The target is an RNA polymerase sigma-70 factor from Erythrobacteraceae.

Target sequence: MTKSMPSSRTRRPGEQPSSAALYDEWLVMMAKGGEASAAQRLYQRWNPRLARAARRYGMADEEARDLAQECWLAIFKGLNRLRDPKQFRAYAFAVLHRRGSDHLRKSLRERDALAEHSREQDAPVPENLSERAAIAQAFKALPADQRLAAHLHFVEGLTLREIAQVQGVPDGTAKSRIFNARRKLKAALGPNR

Starting minibinder sequence: DLDATIAILQSMYLEEELAAVERAYDKAKAINASGNSTPIDRMEEKLYKREARSLREQLRALQ

Computed backbone of the complex, before any changes:
Amino acid sequence: MTKSMPSSRTRRPGEQPSSAALYDEWLVMMAKGGEASAAQRLYQRWNPRLARAARRYGMADEEARDLAQECWLAIFKGLNRLRDPKQFRAYAFAVLHRRGSDHLRKSLRERDALAEHSREQDAPVPENLSERAAIAQAFKALPADQRLAAHLHFVEGLTLREIAQVQGVPDGTAKSRIFNARRKLKAALGPNR
Amino acid sequence: DLDATIAILQSMYLEEELAAVERAYDKAKAINASGNSTPIDRMEEKLYKREARSLREQLRALQ
């Protein structure tokens, strides 16, 4: 049967790595060794994931792509300090988390300044949203740390340990963030039939 | 019920992932058809074909 990547669980210790995971490990090793072709292939494979995660830091698509590009410069600059190629995804998302969190703090400060000139903090939720629009709105409404943890877990498939690493928090805090995000998403989306 | 809510979320992102993998597969096929491919290019075509199949199966299982 196929793994239920998104809904059921984090990958258990001892599960056989996929062909894709082994290939990424090899690309990391070759990129550390200076192979530009391997670095380019690693970028091509991982950039869609980093760019979509960047949107969770309160960015439009163009800004998210720019953030992801900035992250790649940092990722490759620090790649030789990554001792274990199996840790690449946690490493890459940690680079994104640090830079994306800086952006989010700036964005919130700017929004607070604009709020003093405007009575409106958030746009009202439109009535009769499609399920997908409701999901997008529910994700946007999550507290930032929960939103980011939920994305890493349910979308990117990171384990609780990896999320804790990325966010720089204890495992229990990462677990709590995911639990609270799931509860809030369930409450917002509900059964539709 | 809990699984159904998360399944809708996950199907949105699996569709996005499938589109990206299908684009990567098409690119690898074109490189290999050009006569200028490396063994890695040929391996990538096979990898992306399998990954696209796996993603399609995952999407069907979530409906």
């Amino acid at each position: 049967m196929t793994k239920s990547m998104p809904s059921s669980r984090t990958r258990r210790p001892g599960e056989q790595p996929s062909s894709a995971a082994l290939y990424d490990e090899w690309l990391v090793m070759m990129a550390k060794g200076g192979e530009a072709s391997a670095a380019q292939r690693l970028y091509q494979r991982w950039n869609p994931r980093l760019a979509r995660a960047a949107r969770r830091y309160g960015m439009a698509d163009e800004e998210a792509r720019d953030l992801a590009q900035e992250c790649w410069l940092a990722i490759f600059k620090g790649l030789n300090r990554l001792r274990d190629p199996k840790q690449f995804r946690a490493y890459a998302f940690a680079v994104l988390h640090r830079r994306g969190s800086d952006h989010l703090r700036k964005s919130l400060r700017e929004r607070d300044a604009l709020a003093e000139h405007s009575r409106e903090q958030d746009a009202p939720v439109p009535e009769n949203l499609s399920e997908r629009a409701a999901i997008a709105q529910a994700f946007k409404a999550l507290p930032a740390d929960q939103r980011l943890a939920a994305h890493l877990h349910f979308v990117e498939g990171l384990t609780l340990r990896e999320i804790a690493q990325v966010q720089g928090v204890p495992d229990g805090t990462a677990k709590s963030r995911i639990f609270n995000a799931r509860r809030k998403l369930k409450a917002a989306l509900g059964p539709n039939r | 019920d809990l699984d159904a809510t998360i399944a809708i979320l996950q199907s949105m992102y699996l569709e996005e992932e499938l589109a990206a993998v299908e684009r990567a597969y098409d690119k690898a096929k074109a490189i290999n058809a050009s006569g200028n491919s490396t063994p890695i290019d040929r391996m990538e075509e096979k990898l992306y074909k399998r990954e696209a199949r796996s993603l399609r199966e995952q999407l069907r299982a979530l409906q």

All structures and effects on binding described here are computed predictions, not laboratory measurements.

## Trial 1: I6N, Q10R, Y13S, I40A

The starting design is the first baseline. Its I6 rests on target F154, which Q10 grazes. Binder Y13 hydrogen-bonds to target R56 and contacts V155, while binder I40 lies against target Y23, W26 and R41.

Together, the replacements are predicted to impair binding and are dropped. The binder shifts: N6 hydrogen-bonds to target R182 and S13 to the target backbone at F154 and V155, while R10 has no lasting partner and A40 keeps only target R41. The new polar contacts probably cannot make up for the lost nonpolar surface.

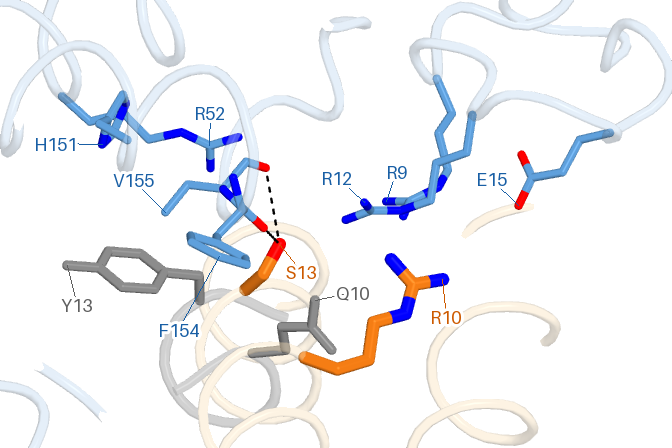
Binder Y13S and Q10R, with old side chains in gray, new ones in orange, and target residues including H151, F154 and V155 in blue. These views use one predicted model apiece and draw its polar contacts as dashes; a bond that most other predictions lack is treated as absent in the text.

## Trial 2: T5A

T5, in the binder's first helix, sits against target L185, K186 and L189. With alanine here, predicted binding is essentially unchanged, and the baseline stays. A5 retains only target L189, and binder I40 loses target Y23. Threonine's hydroxyl and extra bulk appear to contribute little.

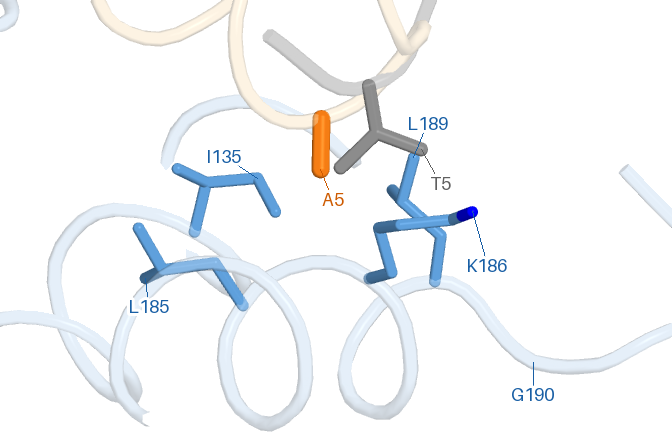
Binder T5A beside target L185, K186 and L189.

## Trial 3: Q10F, E16Y, M43L, E44L

Binder Q10 brushes target F154, and E16 forms a salt bridge with target R55. In the binder's second helix, M43 and E44 rest on target Y23. E44 also hydrogen-bonds to that tyrosine and pairs with target R41.

Predicted binding is greatly reduced, and the set is discarded. The variant cannot be placed reliably, so its contacts are unknown. Removing acidic partners of target arginines is a plausible cause, though no replacement is isolated.

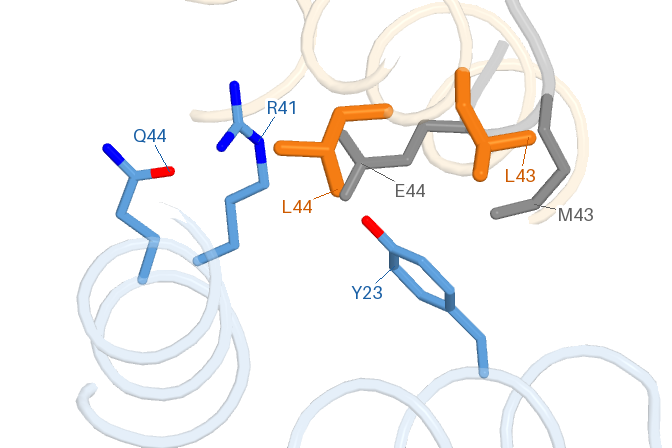
Binder E44L and M43L with target Y23, R41 and Q44.

## Trial 4: T5L, Q10E, K27E, D41E

Binder T5 contacts target L185, K186 and L189. Binder Q10 and K27 skim target F154 and Q44, respectively, and binder D41 pairs with target R41.

This variant is predicted to bind much worse and is not kept. No dependable model of the complex emerges. Leucine might crowd its site, or the longer E41 might misplace its charge, but there are no contacts to settle the matter.

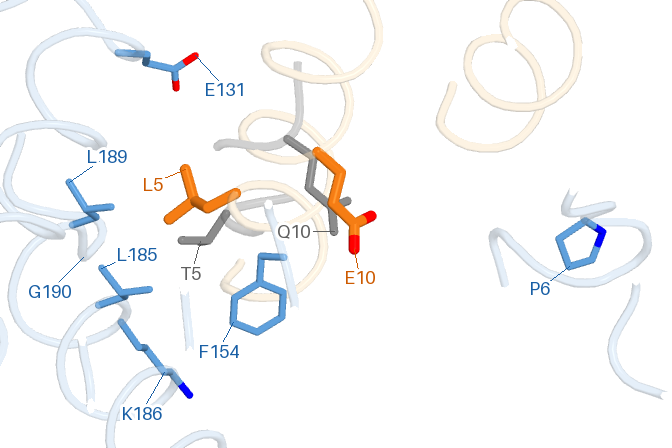
Binder T5L and Q10E with target F154, L185, K186 and L189.

## Trial 5: E51A

E51, in the binder's second helix, makes only glancing contact with target A20. Shortening it to alanine is predicted to impair binding, so glutamate stays.

A51 has no stable partner. Binder M43 gains target W26, but binder I8 loses target I135, and the salt bridges from binder E15 and E17 to target R132 and R52 disappear. The effect may be indirect, since the local contact does not explain it.

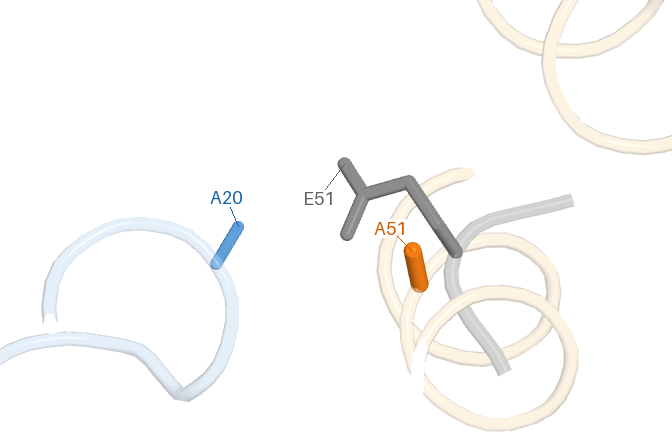
Binder E51A next to target A20.

## Trial 6: A7E, Y13S, E51I, E57K

Binder A7 and E57 have no lasting target contacts. Y13 engages target R56 and V155, and E51 just reaches target A20.

The combination is predicted to impair binding severely, leaving the baseline in place. Its binding geometry is too uncertain to interpret. Y13S also appears in trial 1, and position 51 is sensitive in trial 5, so either could contribute.

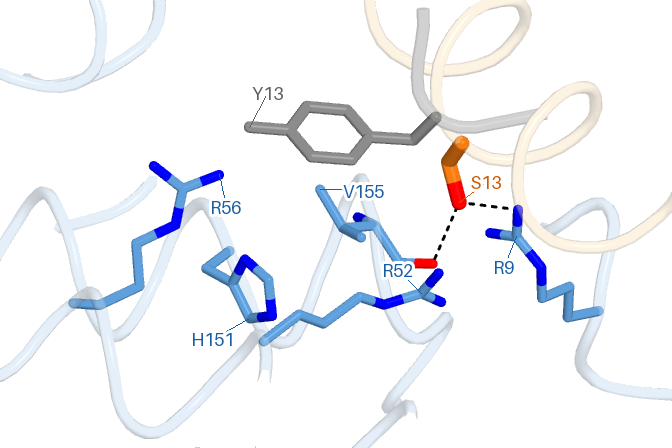
Binder Y13S among target R52, R56, H151 and V155.

## Trial 7: E44F

Binder E44 lies against target Y23, hydrogen-bonds to it, and forms a salt bridge with target R41. Phenylalanine here is predicted to bind far worse, and E44 is retained.

No trustworthy arrangement of the complex results. A phenyl ring can reproduce neither polar interaction and needs more room, which suggests that this site depends on the carboxylate. Its loss could also account for trial 3.

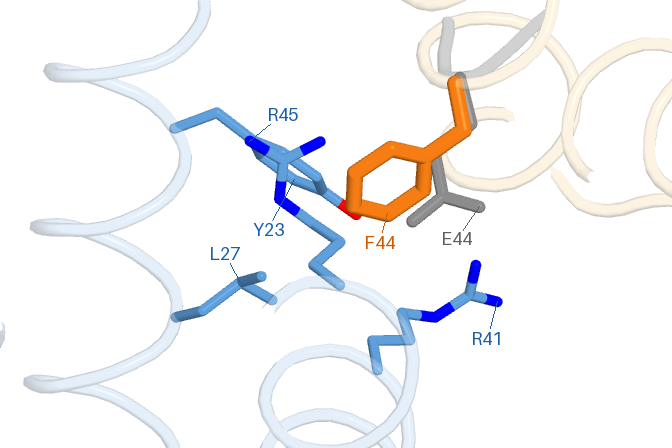
Binder E44F, overlaid on the earlier design's pose, with target Y23, L27, R41 and R45.

## Trial 8: L2Y

L2, in the loop at the binder's N-terminus, leans on target K186. Tyrosine here is predicted to improve binding, and the variant becomes the baseline.

Y2 has no persistent target contact, and binder I40 loses target Y23. The contacts do not explain the gain.

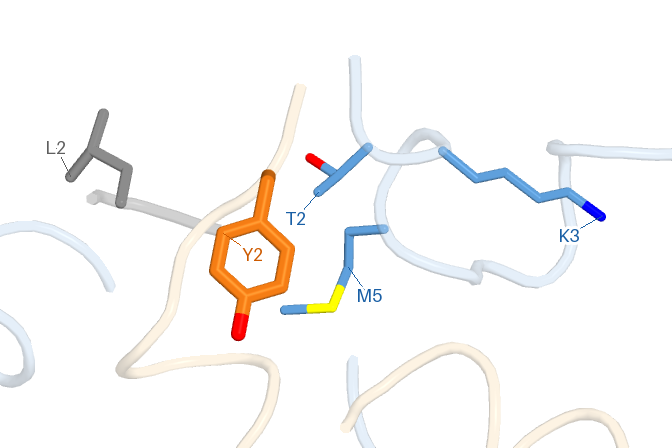
Binder L2Y, with the old binder overlaid on the new pose, and target T2, K3 and M5.

## Trial 9: Y13I

Y13, in the binder's first helix, hydrogen-bonds to target R56 and rests on V155. With isoleucine, predicted binding is sharply reduced, so tyrosine remains.

I13 still touches target V155 but cannot make the hydrogen bond. Hydrophobicity alone seems insufficient: the site probably needs tyrosine's reach, ring or hydroxyl, consistent with both variants containing Y13S.

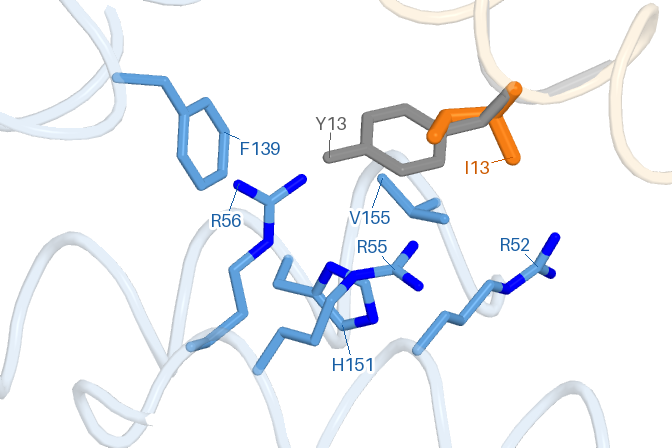
Binder Y13I with target R56, F139, H151 and V155.

## Trial 10: R50Q

R50, in the binder's second helix, has no regular target partner. Replacing it with glutamine leaves predicted binding about the same, and the baseline holds. Q50 merely brushes target S19, suggesting that the charge at this peripheral position matters little.

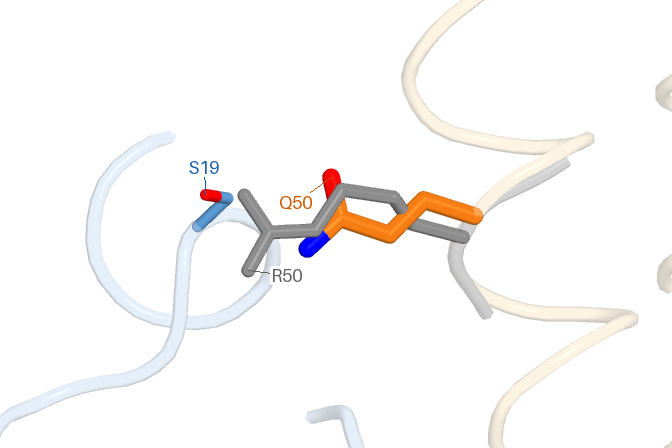
Binder R50Q near target S19.

## Trial 11: K27H

K27, in the binder's first helix, grazes target Q44. The histidine variant is predicted to bind about as well as the baseline and is not adopted. H27 makes no consistent contact, so the original light touch is probably dispensable.

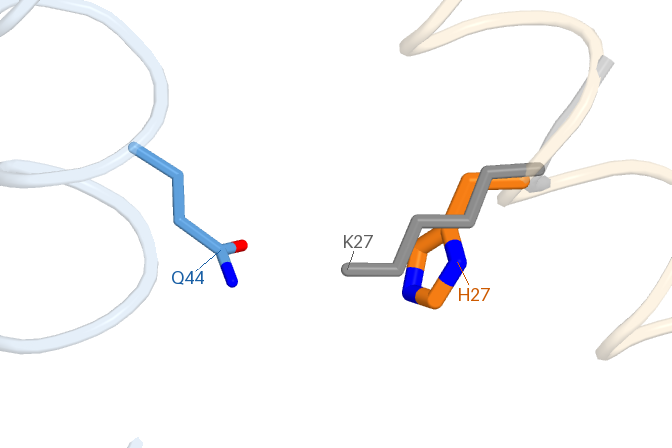
Binder K27H near target Q44.

## Trial 12: S11E

Binder S11 lightly touches target R132. Predicted binding is effectively unchanged with glutamate, and serine stays.

E11 does form a salt bridge with target R132. That arginine already pairs with binder E15, so another acid may add little. A new contact need not bring a predicted gain.

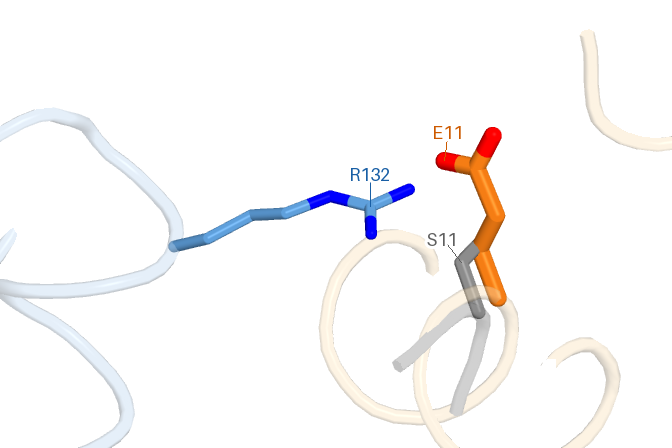
Binder S11E beside target R132.

## Trial 13: A4R, T5A, I40V, R50Q

In the baseline, binder A4 and R50 lack stable target contacts. T5 touches target I135, L185, K186 and L189, and I40 touches target W26 and R41.

Predicted binding is improved, and all four replacements enter the baseline. R4 forms a salt bridge with target E131 and lies along L189. A5 contacts target L185 and L189, V40 contacts target Y23 and R41, and Q50 stays free. Binder I8 also gains target L189, while binder Y13 gains target F139 and H151.

Arginine suits its site, offering a charged tip to the acid and an aliphatic stem to the leucine. Since T5A and R50Q are each neutral alone, A4R or I40V may drive the gain, but a joint effect is also possible.

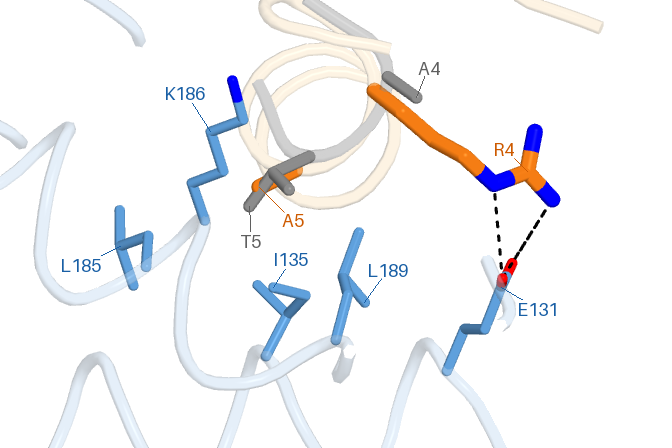
Binder T5A and A4R with target E131, L185 and L189.

## Trial 14: R4F, L9M, Q10N, E15N

Binder R4 engages target E131 and L189, and L9 nestles against target I135 and F139. Binder Q10 now rests on target F154 and hydrogen-bonds to its backbone, while E15 pairs with target R132.

The variant is predicted to bind worse and is set aside. M9 adds target F154 to its contacts, but F4 only skims target R193, N10 only skims F154, and N15 has no firm partner. Binder Y13 loses target F139 and H151. The lost polar contacts and packing probably outweigh anything methionine adds.

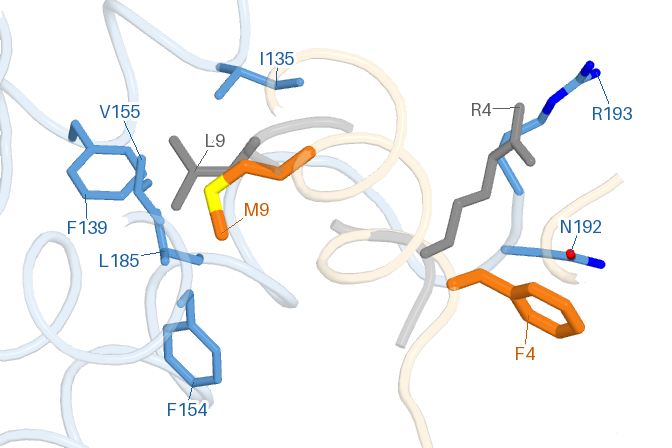
Binder L9M and R4F with target I135, F139, F154 and R193.

## Trial 15: L9Y, E15Q, D41E, L62V

Binder L9 contacts target I135 and F139. Binder E15 and D41 pair with target R132 and R41, respectively, while L62 has no settled contact.

These replacements are predicted to impair binding strongly, and none is kept. Y9 keeps leucine's partners and reaches target V155, Q15 merely grazes target R132, E41 preserves its salt bridge, and V62 remains free. Binder M12 gains target I135, but binder Y13 and Y48 lose their packing against target F139 and R45. The bulky Y9 may displace Y13, compounding the lost charge at position 15, though these effects cannot be separated.

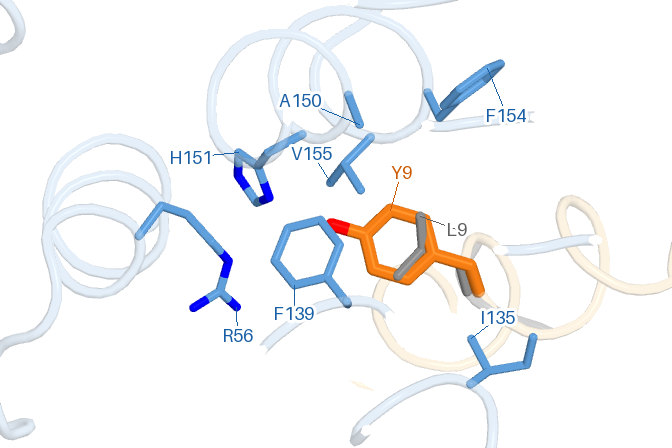
Binder L9Y among target I135, F139, H151 and V155.

## Trial 16: E51Y

In this baseline, binder E51 rests on target A20 and forms a salt bridge with target R45. Predicted binding is reduced with tyrosine, and the baseline stands.

Y51 only brushes target R49. Binder Y48 loses its packing on target R45, and Y13 loses target H151. As with E51A, the likely lesson is that an acid suits this arginine-rich surface.

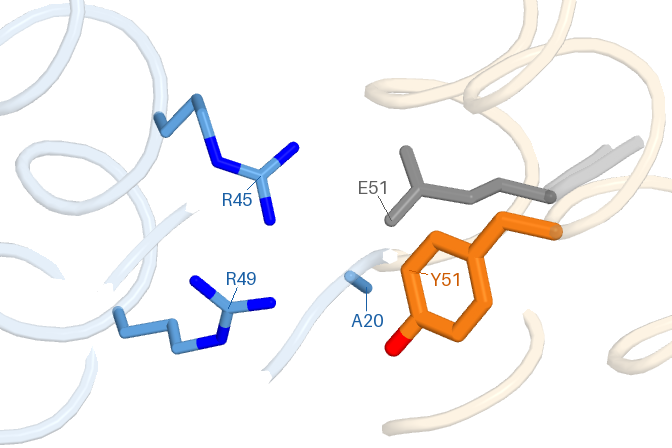
Binder E51Y with target A20, R45 and R49.

## Trial 17: D1Y, Y2F, L9I, E51K

In the binder's terminal loop, D1 grazes target K186 and Y2 has no lasting partner. L9 sits on target I135 and F139, and E51 engages target A20 and R45.

This set is predicted to impair binding and is not carried forward. Y1 and F2 make no stable contacts, I9 trades target F139 for L185, and K51 lies close to the positive target R49. Binder Q10, L47 and Y48 lose packing against target F154, A20 and R45, respectively. Losing the acid fits the other results at position 51, and repulsion or the altered shape at position 9 may add to the cost.

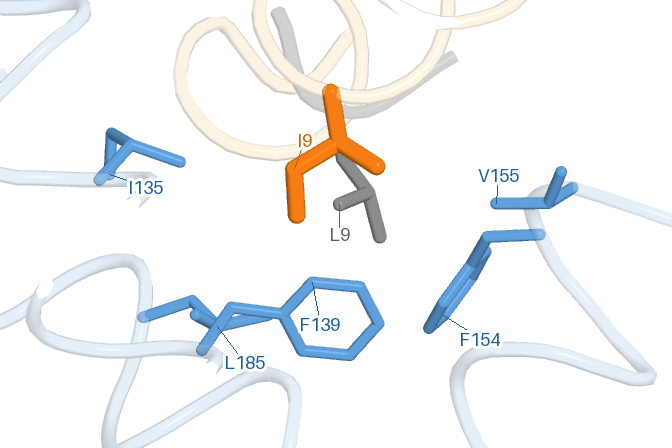
Binder L9I with target I135, F139 and L185.

## What this target wants from a binder

The best design overall comes from trial 13. It carries L2Y, A4R, T5A, I40V and R50Q and is predicted to bind better than the starting design.

Final sequence: DYDRAIAILQSMYLEEELAAVERAYDKAKAINASGNSTPVDRMEEKLYKQEARSLREQLRALQ

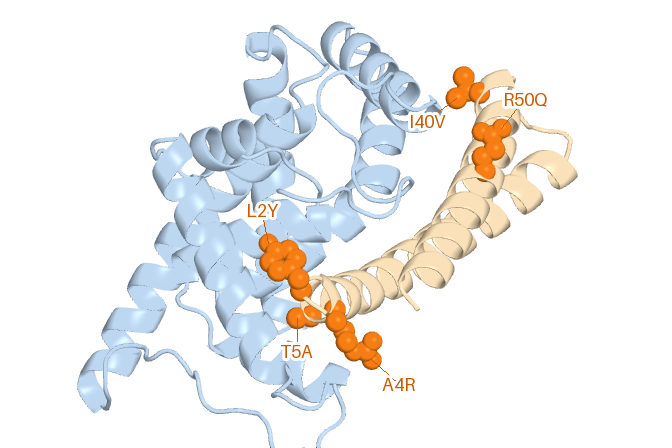
The final complex, with the target in pale blue, the binder in pale orange, and side chains that differ from the start as orange spheres.

On the binder's first helix, the predictions favor a nonpolar face of I6, I8 and L9 against target I135, F139, F154 and L189. They strongly favor tyrosine at position 13, beside target F139, H151 and V155. Polar side chains surround this face: R4 pairs with target E131, Q10 hydrogen-bonds to the target backbone, and E15, E16 and E17 meet target R132, R55, R49 and R52. Apart from Y13, support for these residues comes from modelled contacts and combined replacements.

On the second helix, the predictions favor glutamate at position 44 for target Y23 and R41, and at position 51 near target R45. Binder V40, M43 and L47 supply nonpolar packing around target Y23. In the terminal loop, tyrosine is preferred to leucine at position 2, for reasons the contacts do not reveal.

Binder positions 5, 11, 27 and 50 tolerate the single replacements tried. The predictions argue against removing the acids at positions 44 and 51 or shrinking Y13 and, less certainly, against reshaping L9 or neutralizing E15.